The target is a siderophore biosynthesis protein.

Target sequence: MHISKQFIKPFPEYEDIFYDDLEQHKKHFLPICSINLQCIEPELDEWVHIVSAKEIHDGCVGDFTKPFHTNFTKADTLGFDVINGKYKFEADWNYFEIEQNNSDIIEQAYESNKRDYQIRKEYFQRNQKIYPYSSLGKEITSVEVLEQEFVEKQTNGWGLNYPVVNGILDDVRFMTEEGEELLEDCDNEDEIFDFTNLLYVPKDEYGHPFTYVGFVTGYYFQAYGADRIYLFFNKELRKAVICFEYT

Starting minibinder sequence: MSFEAFMDLLNDVMDIAAAVMEEYRAEVFASGEMPDRTDEESRAEVLEIAGESEAYREAARDDEKRSILQQAVRNVVPRQTRRIAKELKRAQ

Folding the sequences together gives this model.
Amino acid sequence: MHISKQFIKPFPEYEDIFYDDLEQHKKHFLPICSINLQCIEPELDEWVHIVSAKEIHDGCVGDFTKPFHTNFTKADTLGFDVINGKYKFEADWNYFEIEQNNSDIIEQAYESNKRDYQIRKEYFQRNQKIYPYSSLGKEITSVEVLEQEFVEKQTNGWGLNYPVVNGILDDVRFMTEEGEELLEDCDNEDEIFDFTNLLYVPKDEYGHPFTYVGFVTGYYFQAYGADRIYLFFNKELRKAVICFEYT
Amino acid sequence: MSFEAFMDLLNDVMDIAAAVMEEYRAEVFASGEMPDRTDEESRAEVLEIAGESEAYREAARDDEKRSILQQAVRNVVPRQTRRIAKELKRAQ
Repeated sequence: MHISKQFIKPFPEYEDIFYDDLEQHKKHFLPICSINLQCIEPELDEWVHIVSAKEIHDGCVGDFTKPFHTNFTKADTLGFDVINGKYKFEADWNYFEIEQNNSDIIEQAYESNKRDYQIRKEYFQRNQKIYPYSSLGKEITSVEVLEQEFVEKQTNGWGLNYPVVNGILDDVRFMTEEGEELLEDCDNEDEIFDFTNLLYVPKDEYGHPFTYVGFVTGYYFQAYGADRIYLFFNKELRKAVICFEYT
Repeated sequence: MSFEAFMDLLNDVMDIAAAVMEEYRAEVFASGEMPDRTDEESRAEVLEIAGESEAYREAARDDEKRSILQQAVRNVVPRQTRRIAKELKRAQ
């Protein structure tokens, strides 16, 4: 399933997606994209957002701070209250280790994440496409480095068959074309998440699952990040939940 | 130790964890069942191997650096155990 570009806004501004406490939200989070729910249900004209977190290394979100976990904010999982179309982090900020103790190491990791994200955002602004490769083994120092690397990787056959920005949300219900084939063979939508390493899939207090909106590949947006960042939404609870998948 | 050197060490420790868990995976698929070895035992093996390195021992003298290194290993192992269990189930 292919999603029209009118329903996706990559790299939204912090002020457009966070309700308040902008300094705290800027400190910890990276805006990835906004999605209009019309892409999955035509009657829903509401924007929801995929948000990532800055990481020390892959898979370190919320692991050190179990006393500050909630039903929707825990290891590899972030809960947000949805207020007037914007997100407010629902848990105590001490969920993030750096809020409890100063750390030069974590601050430098955060700055490294921010720099990589900003260069990728500038690449998008210049090229109108998301850079479709990870930063494996190479320091990203400028948009020009990404532009040169793109040409090199395309010459070596990397980019010809790799999903890119307009395929990010092609997977809202069915992942990729490969995922669409898998889902067509599945009798139950719950089987989709059996093929994932997700620690948690959010449910309400009655055991009803949240609406699955879609995912993006996290390492398109930052130096250290999830393989996939999943978004779930519950309209009645006004709650968005981000789940990180790592391999 | 510089930030860059610490991140290189962290990556090296994660590579050790990946190697330990690939050996675990090979045992699983050779035997057709999950072994009795716990995640705690797998993490201990990773940290024992990492501890052979002078860079690790130097970093581990600092409580914060040691905590970050150990926590990263703590998270990777159960994720790999769960992934391997799912792969075994699918193969059956």

All structures and binding effects described here are computational predictions, not measurements.

## Trial 1: Lys65Asp, Gln71Arg and Lys86Arg

In silico, Lys65Asp, Gln71Arg and Lys86Arg together should sharply lower affinity. All lie in binder helix 4. Asp65 largely gives up the lysine's packing against target Ile105. Arg71 keeps target Phe64 but trades a hydrogen bond to the Asp63 backbone for contact with Cys60 and a salt bridge to Glu97. Arg86 retains the hydrogen bond to target Thr196 and adds others to Asp194 and Asn197. Elsewhere, binder Glu64 and Asn75 lose hydrogen bonds to target Ser103 and Asp63, respectively. The losses may outweigh the gains, but no single substitution can be blamed, and none is kept.

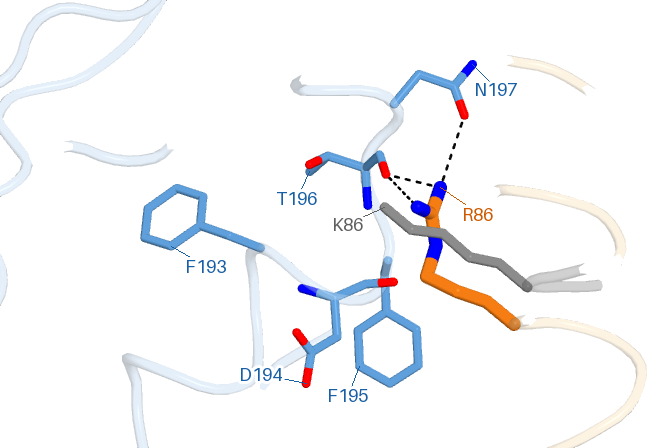
Lys86Arg beside target Asp194, Thr196 and Asn197, with the old side chain gray, the new one orange and target residues blue. Dashes in these pictures mark polar contacts in a single prediction; the text counts only contacts that most of the models share.

## Trial 2: Glu64His

With Glu64His, the binder is predicted to bind less tightly. In helix 4, Glu64 hydrogen-bonds to target Ser103 and rests against both Ser103 and Ile105. Histidine preserves the hydrogen bond but packs against target Asn101 instead, while binder Ile68 loses target Ile105 and binder Met14 loses target His57. Poorer coverage of the hydrophobic Ile105 may explain the decline, and Glu64 stays.

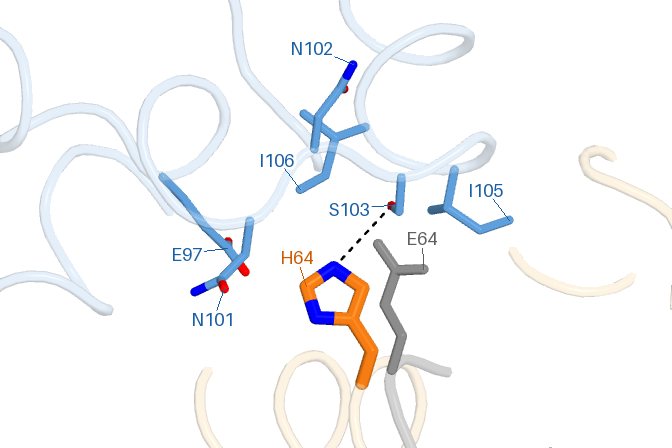
Glu64His with target Asn101, Ser103 and Ile105.

## Trial 3: Glu64Tyr

The computed effect of Glu64Tyr is a large reduction in target engagement relative to the running best. The ring lies against target Asn101 and Ser103, without the glutamate's hydrogen bond or its contact with Ile105. Binder Met14 and Arg79 also lose packing against target His57 and Gly59, respectively. Losing the hydrogen bond may be why tyrosine fares worse than histidine. The starting design remains the running best.

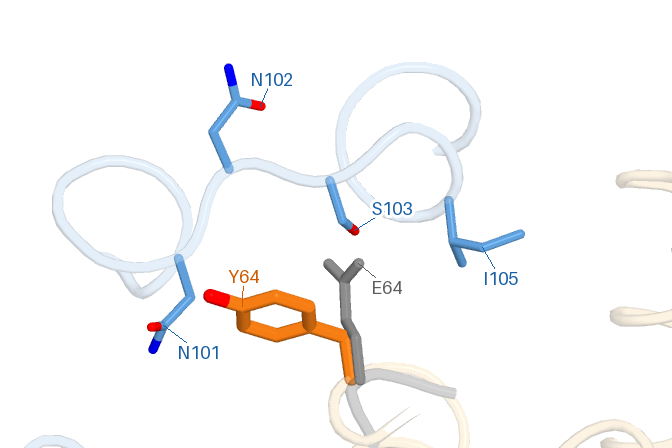
Glu64Tyr near target Asn101, Ser103 and Ile105.

## Trial 4: Val76Ile

Judged against the running best, the Val76Ile variant's predicted hold on the target is firmer. Neither side chain makes a lasting target contact from this helix 4 position. Elsewhere, binder Leu10, Met14 and Ala72 gain packing against target Ile56, Asp58 and His57, respectively, while binder Asn11 and Arg79 lose hydrogen bonds and Asn75 loses some packing. The extra methylene may act indirectly, adjusting how the helices sit on the target. Ile76 is carried forward.

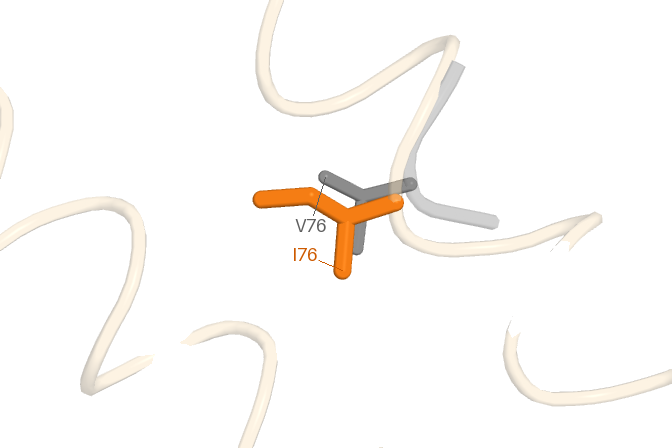
Val76Ile, with no target residue near enough to be drawn.

## Trial 5: Phe3Ala

If Phe3Ala is applied to the binder, binding is expected to fall steeply. Phe3, in helix 1, lies against Gln108 and Ala109 on a target helix. The variant cannot be placed reliably on the target, so its contacts are unknown. The ring plausibly provides an anchor that a methyl group is too small to replace, and Phe3 is retained.

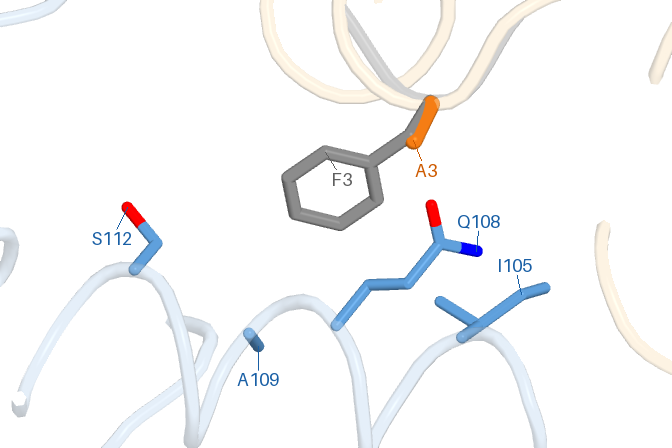
Phe3Ala laid onto the earlier design's pose, beside target Ile105, Gln108, Ala109 and Ser112.

## Trial 6: Ser42Leu, Gln70Glu and Gln71Arg

Ser42Leu, Gln70Glu and Gln71Arg together can be regarded as a predicted upgrade to binding. Binder positions 42, in helix 2, and 70, in helix 4, have no persistent target contact before or after. Arg71 keeps the glutamine's packing against target Phe64 and adds a salt bridge to Glu97. It is thus the likeliest contributor, although this trial does not isolate it; its presence in trial 1 shows how a combination can obscure an individual effect. All three substitutions are carried forward.

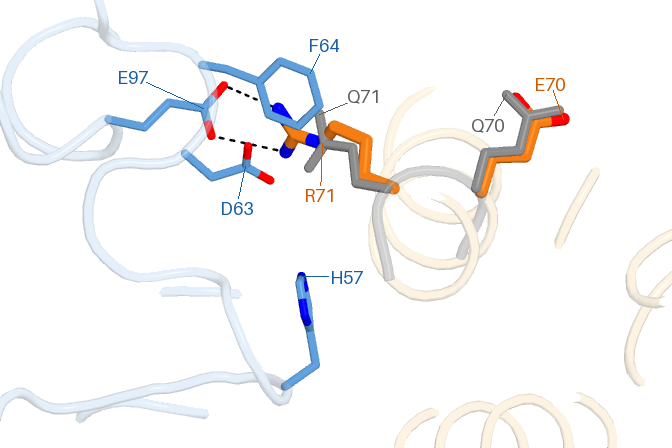
Gln71Arg and Gln70Glu with target His57, Asp63, Phe64 and Glu97.

## Trial 7: Arg71Ile

In silico, Arg71Ile should greatly lower affinity. Isoleucine still touches target Phe64 but cannot pair with Glu97. Contacts also shift elsewhere: binder Leu10 and Asn11 engage target His57, while binder Met14, Ala72 and Arg79 lose interactions. Hydrophobic packing alone seems insufficient at a site that offers a carboxylate beside an aromatic ring. Arg71 stays.

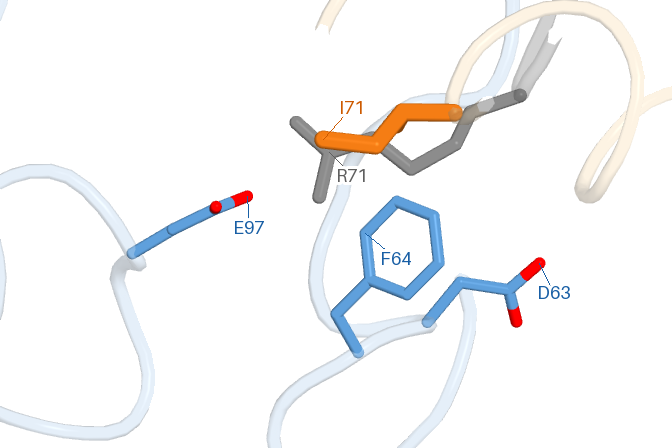
Arg71Ile beside target Asp63, Phe64 and Glu97.

## Trial 8: Gln80Lys

With Gln80Lys, the modelled binder appears to bind more tightly. Gln80, in helix 4, only grazes target Thr247, whereas lysine hydrogen-bonds to its backbone. Thr247 ends the target chain shown, where a long, positively charged donor may be well suited. Binder Asn75 also gains packing against target Gly59, and binder Ile76 replaces Met14 against target Asp58. Lys80 joins the running best.

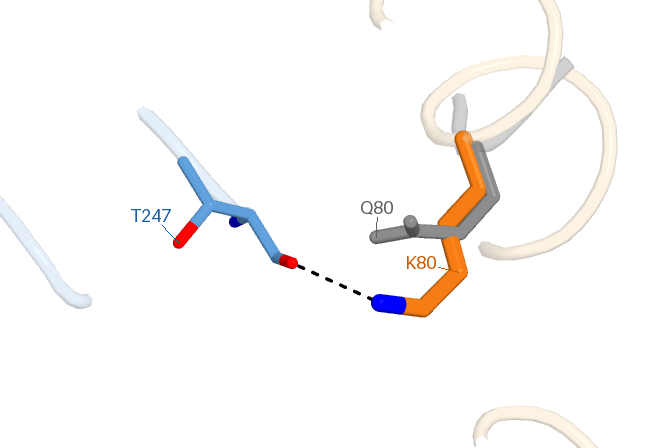
Gln80Lys next to target Thr247.

## Trial 9: Asn11Leu

The predicted effect of Asn11Leu is reduced target engagement. In the running best, this helix 1 position has no stable target contact, and leucine adds none. Binder Ile76 nevertheless loses target Asp58, and binder Arg82 loses its hydrogen bonds to target Asn197 and Leu198. Local contacts do not explain these distant changes. Asn11 is retained.

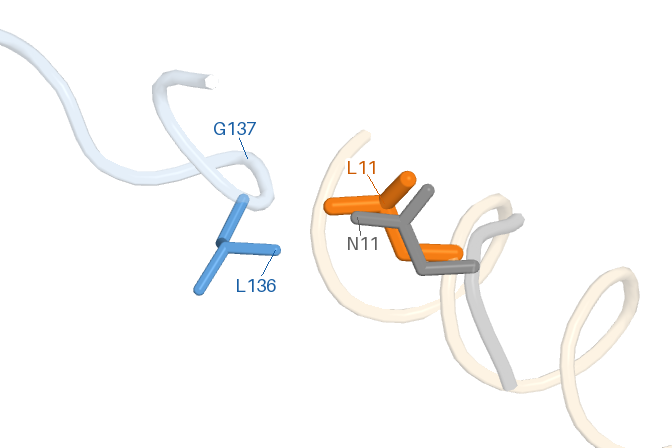
Asn11Leu with target Leu136 and Gly137.

## Trial 10: Arg82Val

Compared with the running best, the Arg82Val variant's computed hold is looser. From helix 4, Arg82 hydrogen-bonds to the backbone of target Asn197 and Leu198 and lies against Leu199. Valine, short and nonpolar, maintains none of these contacts. Binder Arg83 gains a hydrogen bond to target Asn197, but binder Arg79 loses contact with that residue and with target Tyr246. The loop appears to need a donor with reach, and Arg82 stays.

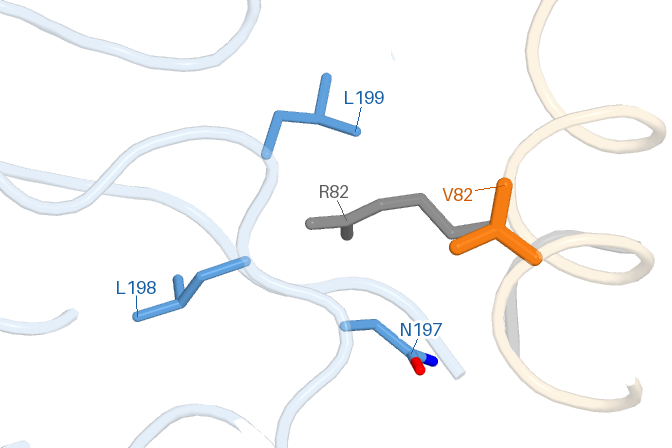
Arg82Val beside target Asn197, Leu198 and Leu199.

## Trial 11: Phe3Asp

If Phe3Asp is introduced, binding is predicted to go down. The binder's phenylalanine now spans target Gln108, Ala109 and Ser112, whereas aspartate touches only Gln108. As with alanine, a smaller side chain probably covers too little of this helical surface. The substitution is not kept.

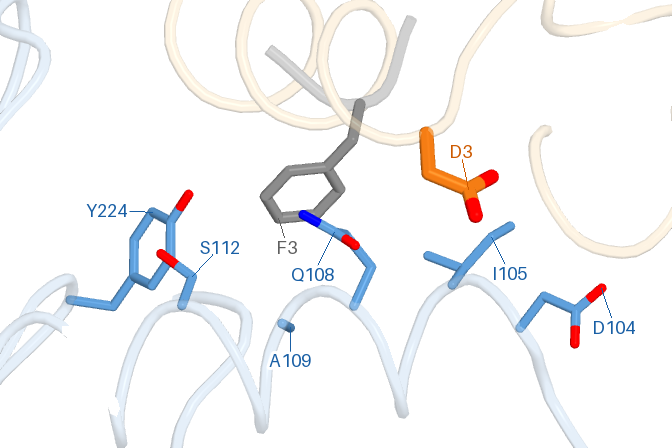
Phe3Asp near target Gln108, Ala109 and Ser112.

## Trial 12: Leu10His

Leu10His is best read as neutral for predicted binding. Leu10, in helix 1, only brushes target Ile56 and His57, while histidine settles against His57. The closer contact brings no evident benefit, suggesting some tolerance at this position. The running best keeps Leu10.

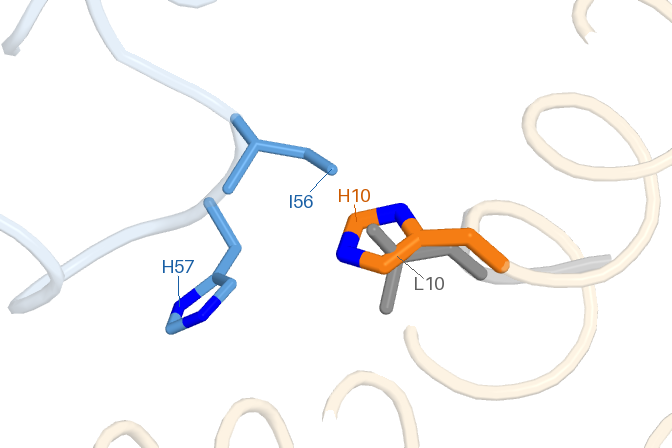
Leu10His with target Ile56 and His57.

## Trial 13: Ile76Lys

In silico, Ile76Lys should leave affinity about the same. Lysine replaces packing against target Asp58 with a salt bridge to it. Meanwhile, binder Ile68 loses target Ile56, and binder Arg82 loses its hydrogen bond to target Asn197. These losses, or the cost of stripping water from the charges, may offset the new pairing. Ile76 stays.

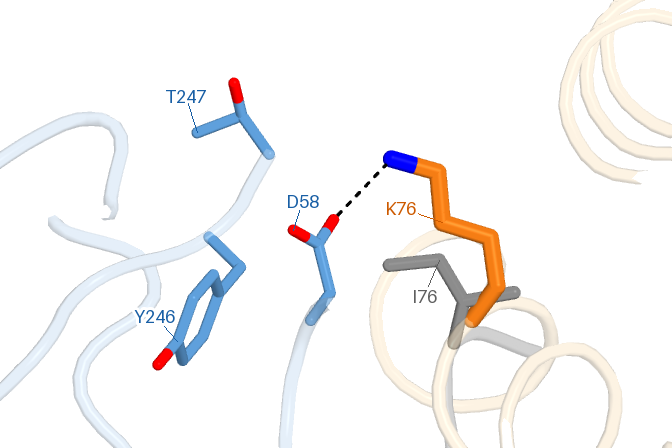
Ile76Lys near target Asp58, Tyr246 and Thr247.

## Trial 14: Arg71Leu

With Arg71Leu, the binder is expected to bind much less tightly. Leucine preserves contact with target Phe64 but forfeits the salt bridge to Glu97. Binder Arg74 also loses its salt bridge to target Asp63, and contacts around target His57 and Gly59 rearrange. Leucine suits helices better than isoleucine yet fares similarly, which points to lost charge and reach as the cause. Arg71 is retained.

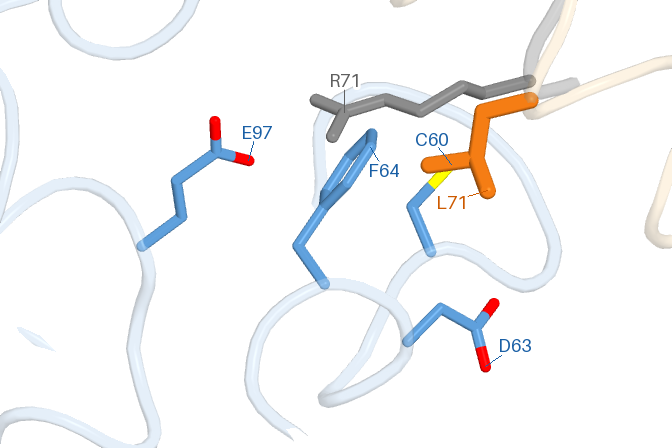
Arg71Leu with target Cys60, Asp63, Phe64 and Glu97.

## Trial 15: Glu64Lys

The modelled effect of Glu64Lys is weaker engagement than in the running best. Lysine forms a salt bridge with target Glu97 and still touches Ser103, but loses the hydrogen bond to Ser103 and the packing against Ile105. Since binder Arg71 already pairs with target Glu97, another positive partner may add too little to compensate. Glu64 stays.

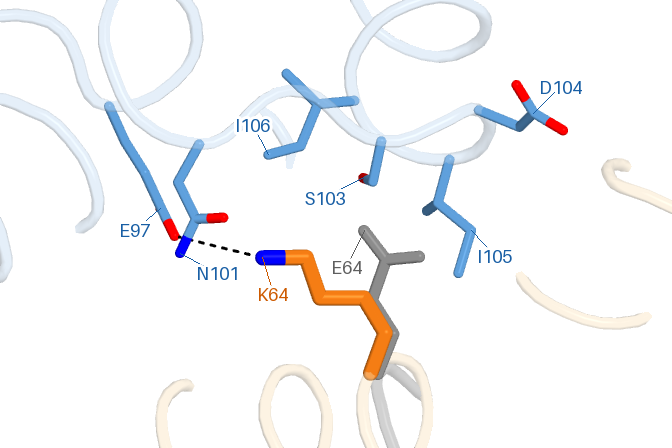
Glu64Lys beside target Glu97, Ser103 and Ile105.

## Trial 16: Arg71Val

Judged against the running best, the Arg71Val variant's predicted hold is far looser. Valine touches target Phe64 but offers no charge to Glu97. Binder Ala72, Arg74 and Asn75 lose contacts with target His57, Asp63 and Gly59, respectively, and new contacts from binder Leu10 and Asn11 apparently do not compensate. As with the other aliphatic residues, the missing salt bridge is the likely cause, and the substitution is not kept.

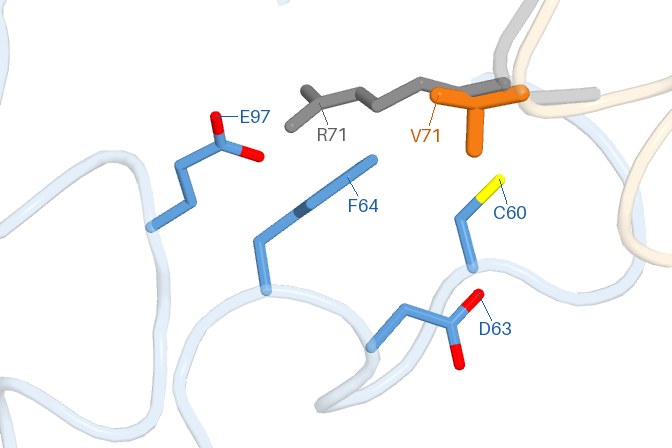
Arg71Val near target Cys60, Asp63, Phe64 and Glu97.

## The resulting design

The overall best design is that of trial 8, carrying Ser42Leu, Gln70Glu, Gln71Arg, Val76Ile and Gln80Lys. It is predicted to bind far better than the starting design, and its interface is modelled with confidence.

Final sequence: MSFEAFMDLLNDVMDIAAAVMEEYRAEVFASGEMPDRTDEELRAEVLEIAGESEAYREAARDDEKRSILERAVRNIVPRKTRRIAKELKRAQ

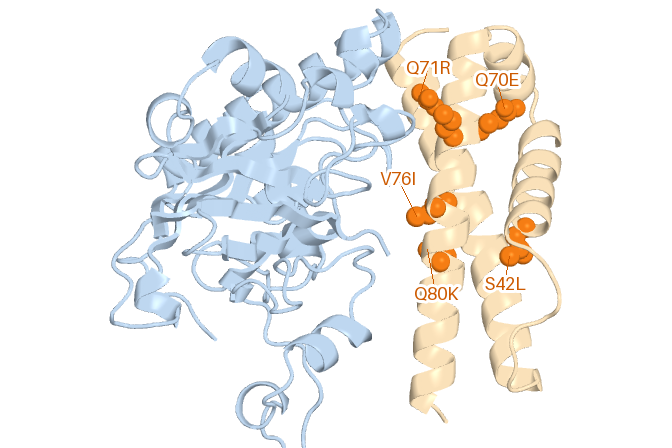
The final complex, with the target pale blue, the binder pale orange and side chains that differ from the start as orange spheres.

## What the target wants from a binder

The predictions favor an interface carried by binder helix 4, with support from helix 1. Position 71 prefers arginine, which both rests against target Phe64 and pairs with Glu97. Binder position 64 prefers glutamate, the only residue tried there that combines a hydrogen bond to target Ser103 with packing against Ile105. At binder position 3, a broad hydrophobic ring is favored over target Gln108, Ala109 and Ser112.

Long, basic side chains suit the target's loop backbone, with binder Lys80 reaching target Thr247 and binder Arg82 reaching target Asn197 and Leu198. At binder position 76, isoleucine is favored over valine and lysine does about as well, while position 10 accepts leucine or histidine.

The predictions argue against aliphatic residues at binder position 71, valine at 82, small residues at 3, leucine at 11, and histidine, tyrosine or lysine at 64. They also give no reason to trade existing packing and hydrogen bonds for a new salt bridge: the favored charged side chains add a polar interaction while preserving the contact their position already makes.